The binder covers a mixed surface on the NIF system FeS cluster assembly NifU N-terminal domain-containing protein from the Microgenomates group. This surface takes in a leucine-rich face of the first helix, two cysteine-bearing loops, and a further loop running into a helix that presents an arginine. The binder is an antibody Fv, numbered sequentially along each chain. Its residues are marked VH or VL, and unmarked residues belong to the target. All structures and binding outcomes here are computed predictions, with nothing measured experimentally.

Target: MSDLYQAVLLDELKHPQHKQSLPDPDSVARAVNVSCGDDLTVYLKFSSDQTILDIGWQGNGCAIAQVTMSLLSAHIQGKRVKDVMALTQSDLENLIGIKQISLGRVKCLMLGLEAVQRAIQKTKK

Starting Fv: VH: EVQLQQSGPELVKPGASVKMSCKASGYAFEFSSTHWVKQKPGQGLEWIGFIDNYSGNPKYNEKFKGKATLTSDKSSSTAYMELSSLTSKDSAVYYCARDDGFTGVLPYWGQGTTLTVSS VL: DVLMTQTPLSLPVSLGDQASISCRSSQSLVDNRGNNYLEWYLQKPGQSPKLLIYKGSNRASGVPDRFSGSGSGTDFTLKISRVEAEDLGVYYCFQVMQYPYTFGGGTKLEIK

Co-folded model of the target and the binder:
Amino acid sequence: MSDLYQAVLLDELKHPQHKQSLPDPDSVARAVNVSCGDDLTVYLKFSSDQTILDIGWQGNGCAIAQVTMSLLSAHIQGKRVKDVMALTQSDLENLIGIKQISLGRVKCLMLGLEAVQRAIQKTKK
Amino acid sequence: EVQLQQSGPELVKPGASVKMSCKASGYAFEFSSTHWVKQKPGQGLEWIGFIDNYSGNPKYNEKFKGKATLTSDKSSSTAYMELSSLTSKDSAVYYCARDDGFTGVLPYWGQGTTLTVSS
Amino acid sequence: DVLMTQTPLSLPVSLGDQASISCRSSQSLVDNRGNNYLEWYLQKPGQSPKLLIYKGSNRASGVPDRFSGSGSGTDFTLKISRVEAEDLGVYYCFQVMQYPYTFGGGTKLEIK
């Protein structure tokens, strides 16, 4: 991994996007990685046409979990709920620019998407 | 370039505790975990656990729970291992190693800290 | 715990020989994407271990192409096509599939 690429990820870690709660969210969900103590809470607001109007998040986790949640939050704002539910591990690997994630880091990578998808699923019932 | 410098050799009495350090230089300390590995003289390698250098959350091999305590200090780029209730079975070389933060491999190793527990 | 069994324990060779080292795990190390969570390390006398191979077959940066890893699931092999003096030492396999991570018992590559 190049020095420039590491610097970009470090800058994201120091200046995370949407890392805050939302006033009056439509849905809130939490995802936890019990094996390492990581957790993230996601706050969502939806538009009437089932798009992500606004997103906030808080929590603790490894650097990969933090950076991935930050980039994911920016990526999914304005996206349709169906498209967000269809996101995969490969999509997140592409988002952060890393193709070979260790098995132990996959849980860190996926934690934020799990919380987002749970928050979406809560509103469908 | 990433380099890991471990603290010097330790000679301690049974029942004591020791805290050893592993100072990293280079980029992205926060995107890594510091792993600790034990090697008794003339024997193989045994994984103790790791600490995530950003969150400070440790993961232990069950065999070392209660024996080892892992901590990390982001401001000094230094990871620590404390070994408690020492016996002669704890005499070994202890390595720290840094993963690359993504692939889970250990490309960077410290020089080792020799611990001798004698009465 | 995943038991890692290396054979042989000692492998005497002449310089220029091909060497082959086996590592067997008590549980599968392959995931549903085909990734093998198996690494190989060399520890030269008086030195710390050095990474040679990751994910079963990928050479680490700076590792000569005379080193190759193969195998999948539970059975893995490290081959050295032409042994050089700098290759002497103890080779360890290491699994990172599940906690606790575990090393094989080691294989000492030494001159006949």

## Candidate 1

VH Ala28Asp, Ser33Ala and Gly101Trp together are predicted to bind worse than the starting Fv, which remains the parent sequence. VH Asp28 rests against Leu10, and VH Trp101 against Ala63, Ile64 and Arg105. However, VH positions 33 and 101 both lose hydrogen bonds to Arg105, and VH Phe102 leaves Ile64 and Ile101. The added bulk may not repay these losses.

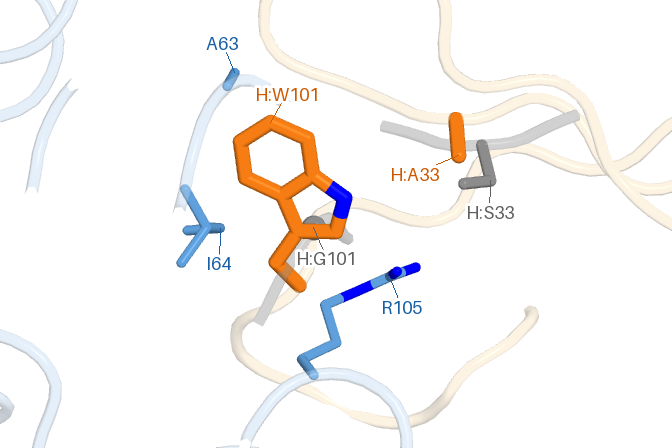
VH Gly101Trp and Ser33Ala near Ala63, Ile64 and Arg105, with old side chains gray, new ones orange and target residues blue. The close-ups each come from a single predicted structure, whose polar contacts are dashed; the description keeps to bonds found in a majority of the models.

## Candidate 2

VL Lys55Gln leaves predicted binding about the same and is not kept. The lysine only grazes Gln100 and Ile101, whereas the glutamine hydrogen-bonds to Gln100, perhaps merely replacing a bond to water.

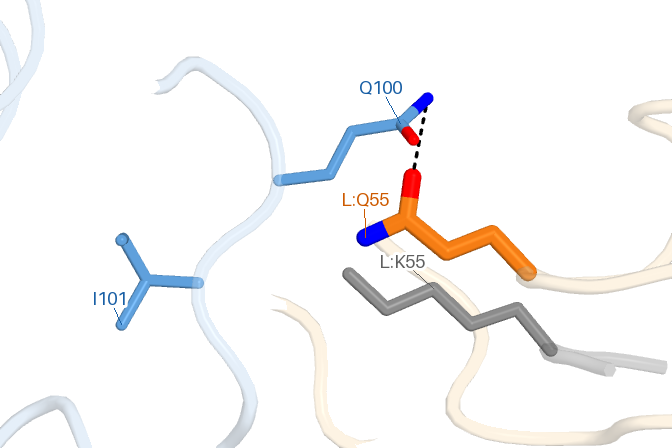
VL Lys55Gln beside Gln100 and Ile101.

## Candidate 3

VH Lys59Leu with VL Tyr37Ser is disfavored by the calculation and dropped. The leucine gains firmer contact with Ser35, but the small serine cannot cover Leu103 as the tyrosine does. Exposing that hydrophobic side chain is a plausible cost.

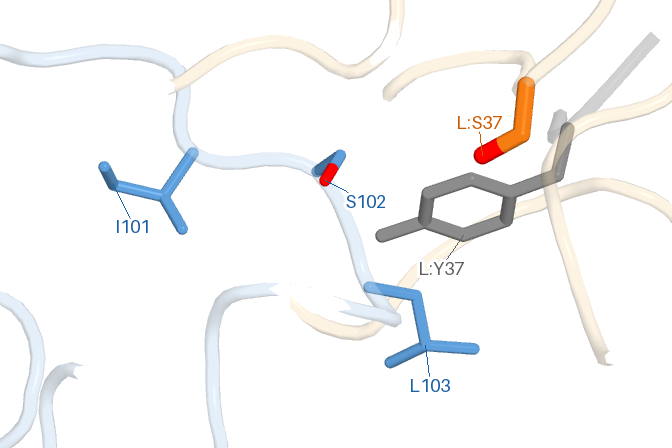
VL Tyr37Ser near Ile101, Ser102 and Leu103.

## Candidate 4

Combining VH Asp52Tyr and Tyr54Arg is predicted to diminish binding sharply, so the parent sequence stays. There, VH Asp52 touches Cys62 and forms a salt bridge with Arg105, while VH Tyr54 lies against Leu13, Cys62, Ala63 and Gln66. The candidate cannot be placed reliably, so crowding or repulsion near Arg105 is only a possible explanation.

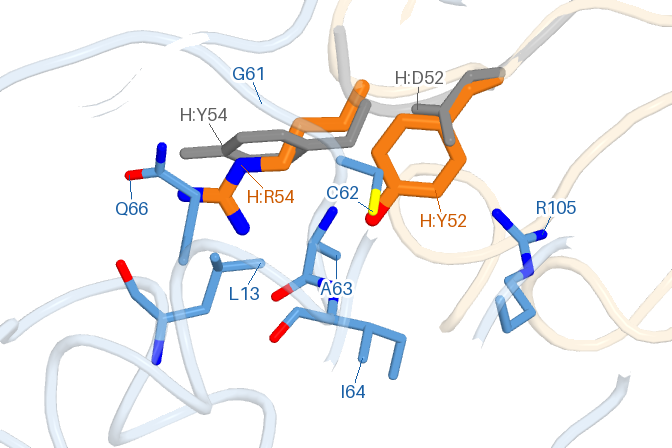
VH Asp52Tyr and Tyr54Arg laid onto the parent sequence's pose, near Leu13, Cys62 and Arg105.

## Candidate 5

VH Phe31Leu is predicted to boost binding and enters the parent sequence. The phenylalanine spans Leu9, Leu10, Leu13, Ala63, Ile64 and Val67, whereas the leucine keeps to Gln6, Leu9 and Leu10. A smaller, branched hydrophobic side chain appears to fit the first helix better, despite its narrower reach.

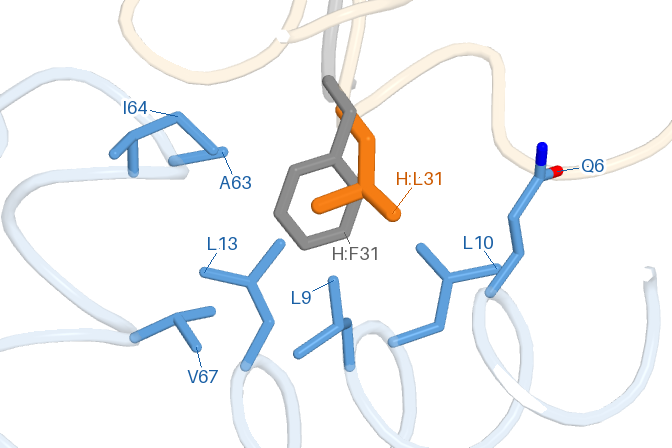
VH Phe31Leu among Gln6, Leu9, Leu10, Ala63 and Ile64.

## Candidate 6

VL Lys55Leu makes little difference to the prediction and is set aside. In the current parent sequence, the lysine hydrogen-bonds to the Gln100 backbone. Leucine simply leans on that residue, apparently an even trade.

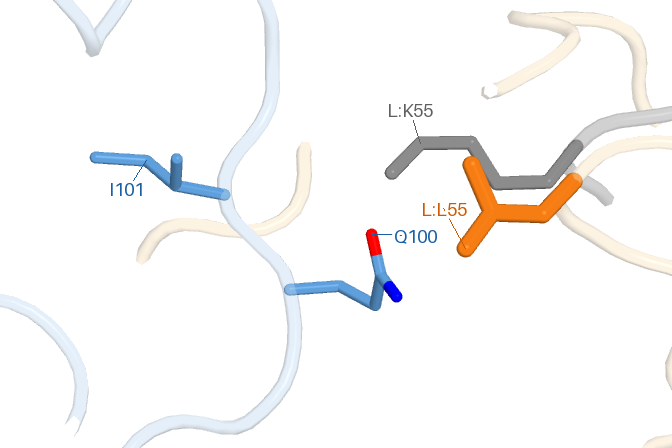
VL Lys55Leu beside Gln100 and Ile101.

## Candidate 7

With VH Asp52Tyr and VL Arg33Asp, the Fv is predicted to bind far worse, and neither substitution is kept. The original side chains form salt bridges with Arg105 and Glu93, respectively. No dependable pose emerges, but removing both partners and putting an acid near Glu93 probably spoils the charge match.

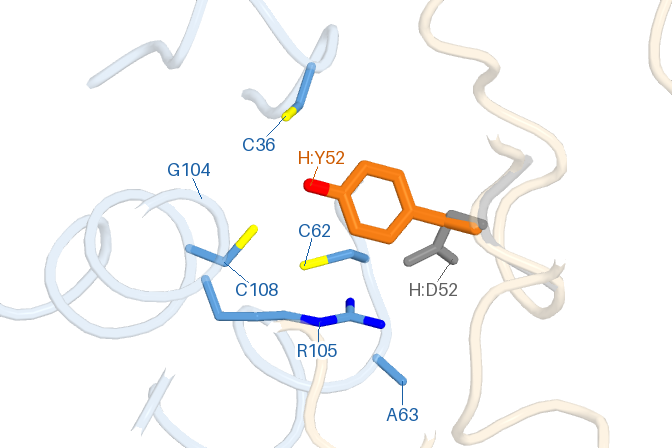
VH Asp52Tyr laid onto the parent sequence's pose, near Cys36, Cys62 and Arg105.

## Candidate 8

The calculation is indifferent to VL Lys55Met, so lysine stays. Methionine exchanges the hydrogen bond to the Gln100 backbone for packing against that residue. With glutamine and leucine also neutral, this position seems tolerant.

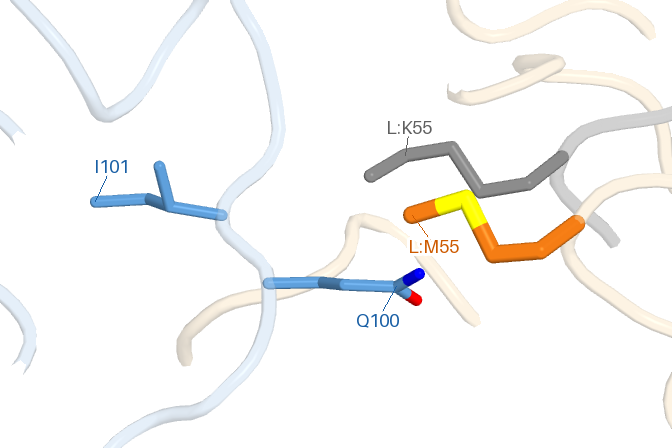
VL Lys55Met beside Gln100 and Ile101.

## Candidate 9

VH Phe102Trp with Gly104Asp is favored by the calculation, and both carry forward. The larger ring retains Ile64 and Ile98 and adds Ala63 and Arg105. Its backbone still pairs with that of Ser102, while another hydrogen bond switches from Ser102 to Arg105.

Where the glycine only brushes Ser102, VH Asp104 hydrogen-bonds to it and forms a salt bridge with Arg105, which loses its bridge to VH Asp52. Either fuller packing or the new charge pairing could account for the gain.

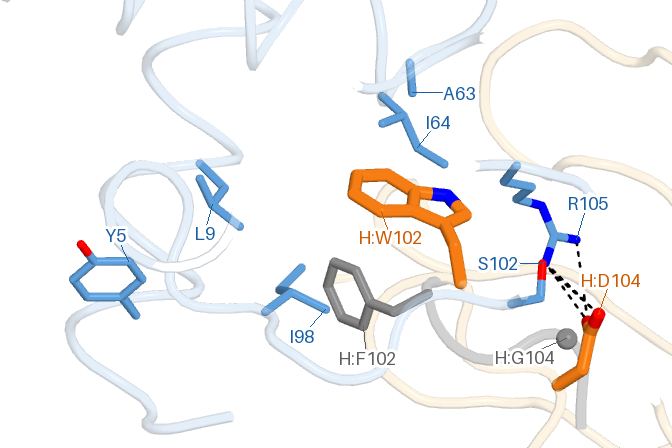
VH Phe102Trp and Gly104Asp with Ala63, Ile64, Ile98, Ser102 and Arg105.

## Candidate 10

A candidate carrying VH Tyr27Met, VH Asp52Glu and VL Met97Arg is predicted to bind better and becomes the parent sequence. VH Met27 keeps the tyrosine's contact with Gln6 but gives up Ala7 and Leu10. The longer VH Glu52 settles against Cys62, which the aspartate scarcely reaches by this stage, and VL Arg97 lies on Leu103 as the methionine does. VH Asp99 also regains a salt bridge with Arg105, which may help, though no single substitution can be credited.

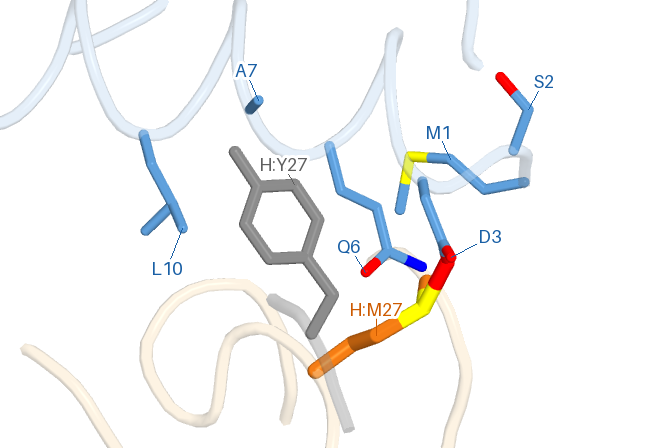
VH Tyr27Met near Gln6, Ala7 and Leu10.

## Candidate 11

VL Arg33Trp plus Tyr54Phe is strongly disfavored by the calculation and discarded. The arginine's hydrogen bond to Ser90 and salt bridge with Glu93 give way to a glancing contact between tryptophan and Gln89. Framework position VL 54 hardly meets Gln100 with either ring, so the lost arginine is the likelier cause.

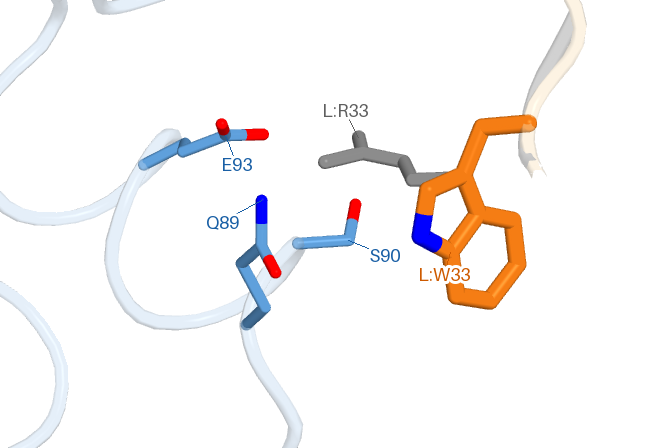
VL Arg33Trp near Gln89, Ser90 and Glu93.

## Candidate 12

Predicted binding holds steady with VH Gly101Glu, which is not adopted. Glutamate presses against Met1 and Ile98, which the glycine only skims. This may be offset elsewhere, as VH Met27 leaves Gln6 and VH Asp100 loses its hydrogen bond to the Met1 backbone.

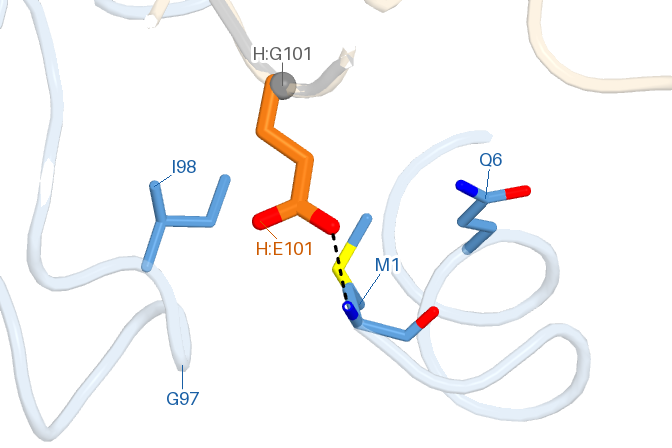
VH Gly101Glu near Met1, Gln6 and Ile98.

## Candidate 13

VH Ser33Thr with VL Arg97Ala is predicted to bind about as well as the parent sequence, which stands. Threonine retains a hydroxyl and the hydrogen bond to Arg105. Alanine largely lets go of Leu103, and the bridge from VH Asp99 to Arg105 disappears. The contacts do not explain why these losses cost so little.

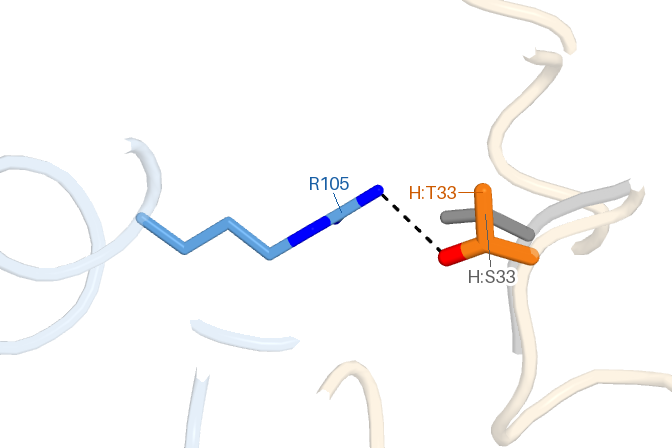
VH Ser33Thr beside Arg105.

## Candidate 14

Together, VH Leu31Phe, VH Trp102Phe and VL Arg97Leu are predicted to diminish binding greatly and are rejected. VH Phe31 keeps Leu9 but trades Met1, Gln6 and Leu10 for Ala63 and Val67. VH Phe102 loses Ala63 and Arg105 while picking up Met1, Leu9 and Ile96, and VL Leu97 still covers Leu103. Candidate 5 suggests that restoring VH Phe31 contributes to the drop.

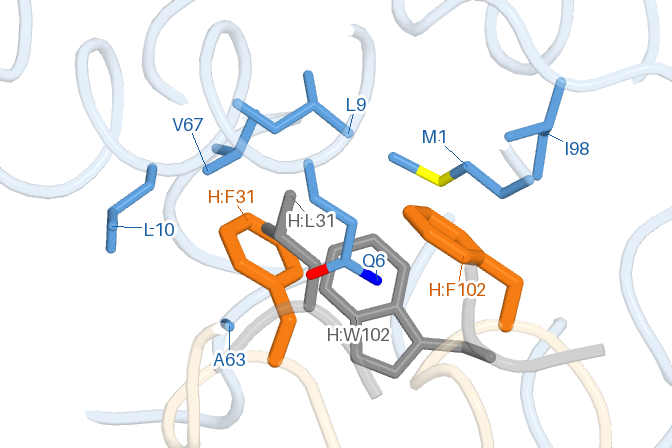
VH Trp102Phe and Leu31Phe among Met1, Leu9, Leu10, Ala63 and Ile98.

## Candidate 15

VH Trp102Phe with Pro107Asp brings no clear change in predicted binding and is not retained. Phenylalanine gives up Ala63 and Arg105 for Leu9 and Ile96, but preserves Ile64, Ile98 and the backbone pairing with Ser102. VH position 107 makes no lasting target contact either way. New hydrogen bonds from the VH Gly101 backbone to Arg105 and from VL Asn35 to Gln100 may compensate for the smaller ring.

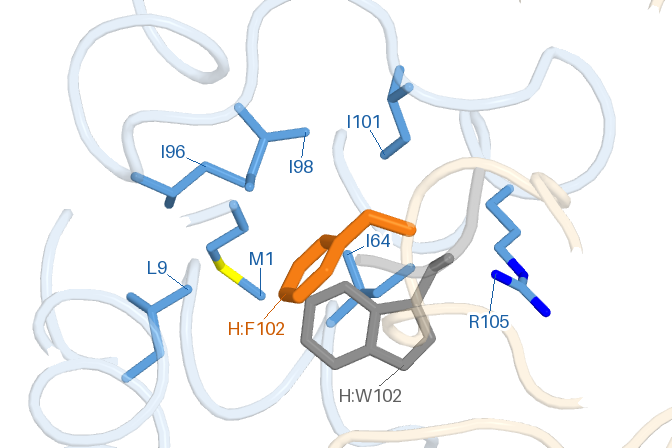
VH Trp102Phe among Leu9, Ile64, Ile96, Ile98 and Arg105.

## The resulting design and what the target wants

The best design is candidate 10, which is predicted to bind far better than the starting Fv and has a confidently modelled interface. It carries VH Tyr27Met, Phe31Leu, Asp52Glu, Phe102Trp and Gly104Asp, along with VL Met97Arg.

Final Fv: VH: EVQLQQSGPELVKPGASVKMSCKASGMAFELSSTHWVKQKPGQGLEWIGFIENYSGNPKYNEKFKGKATLTSDKSSSTAYMELSSLTSKDSAVYYCARDDGWTDVLPYWGQGTTLTVSS VL: DVLMTQTPLSLPVSLGDQASISCRSSQSLVDNRGNNYLEWYLQKPGQSPKLLIYKGSNRASGVPDRFSGSGSGTDFTLKISRVEAEDLGVYYCFQVRQYPYTFGGGTKLEIK

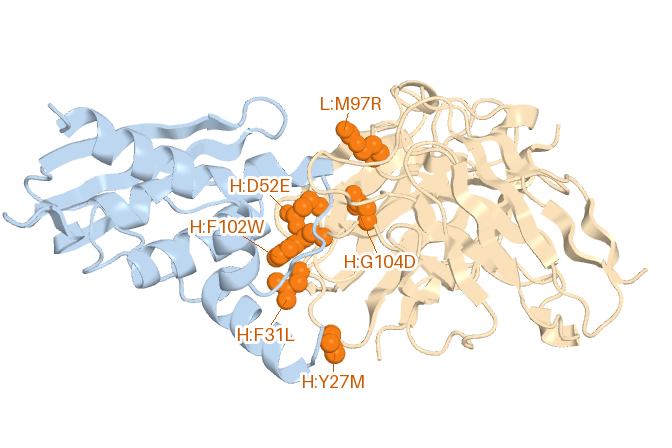
The final complex, with the target pale blue, the binder pale orange and side chains that differ from the start as orange spheres.

The predictions favor surrounding Arg105 with acids and hydrogen-bond partners, here aspartates at VH 99 and 104 and a small hydroxyl side chain at VH 33. They also favor hydrophobic groups sized to their sites. Leucine outperforms phenylalanine at VH 31 against the first helix, the only gain traced to a single substitution. An aromatic ring at VH 102 covers Ile64 and Ile98 while its backbone pairs with Ser102, and either tryptophan or phenylalanine can serve, depending on context.

On the evidence of combined substitutions, the predictions also favor an acid at VH 52 beside Cys62, arginine at VL 33 facing Glu93, and tyrosines at VH 54 and VL 37 over Leu13 and Leu103, respectively. VL 55, and apparently VL 97, allow more freedom. The changes to avoid are tyrosine at VH 52, an acid or aromatic ring at VL 33, and added bulk that comes at the expense of hydrogen bonds to Arg105.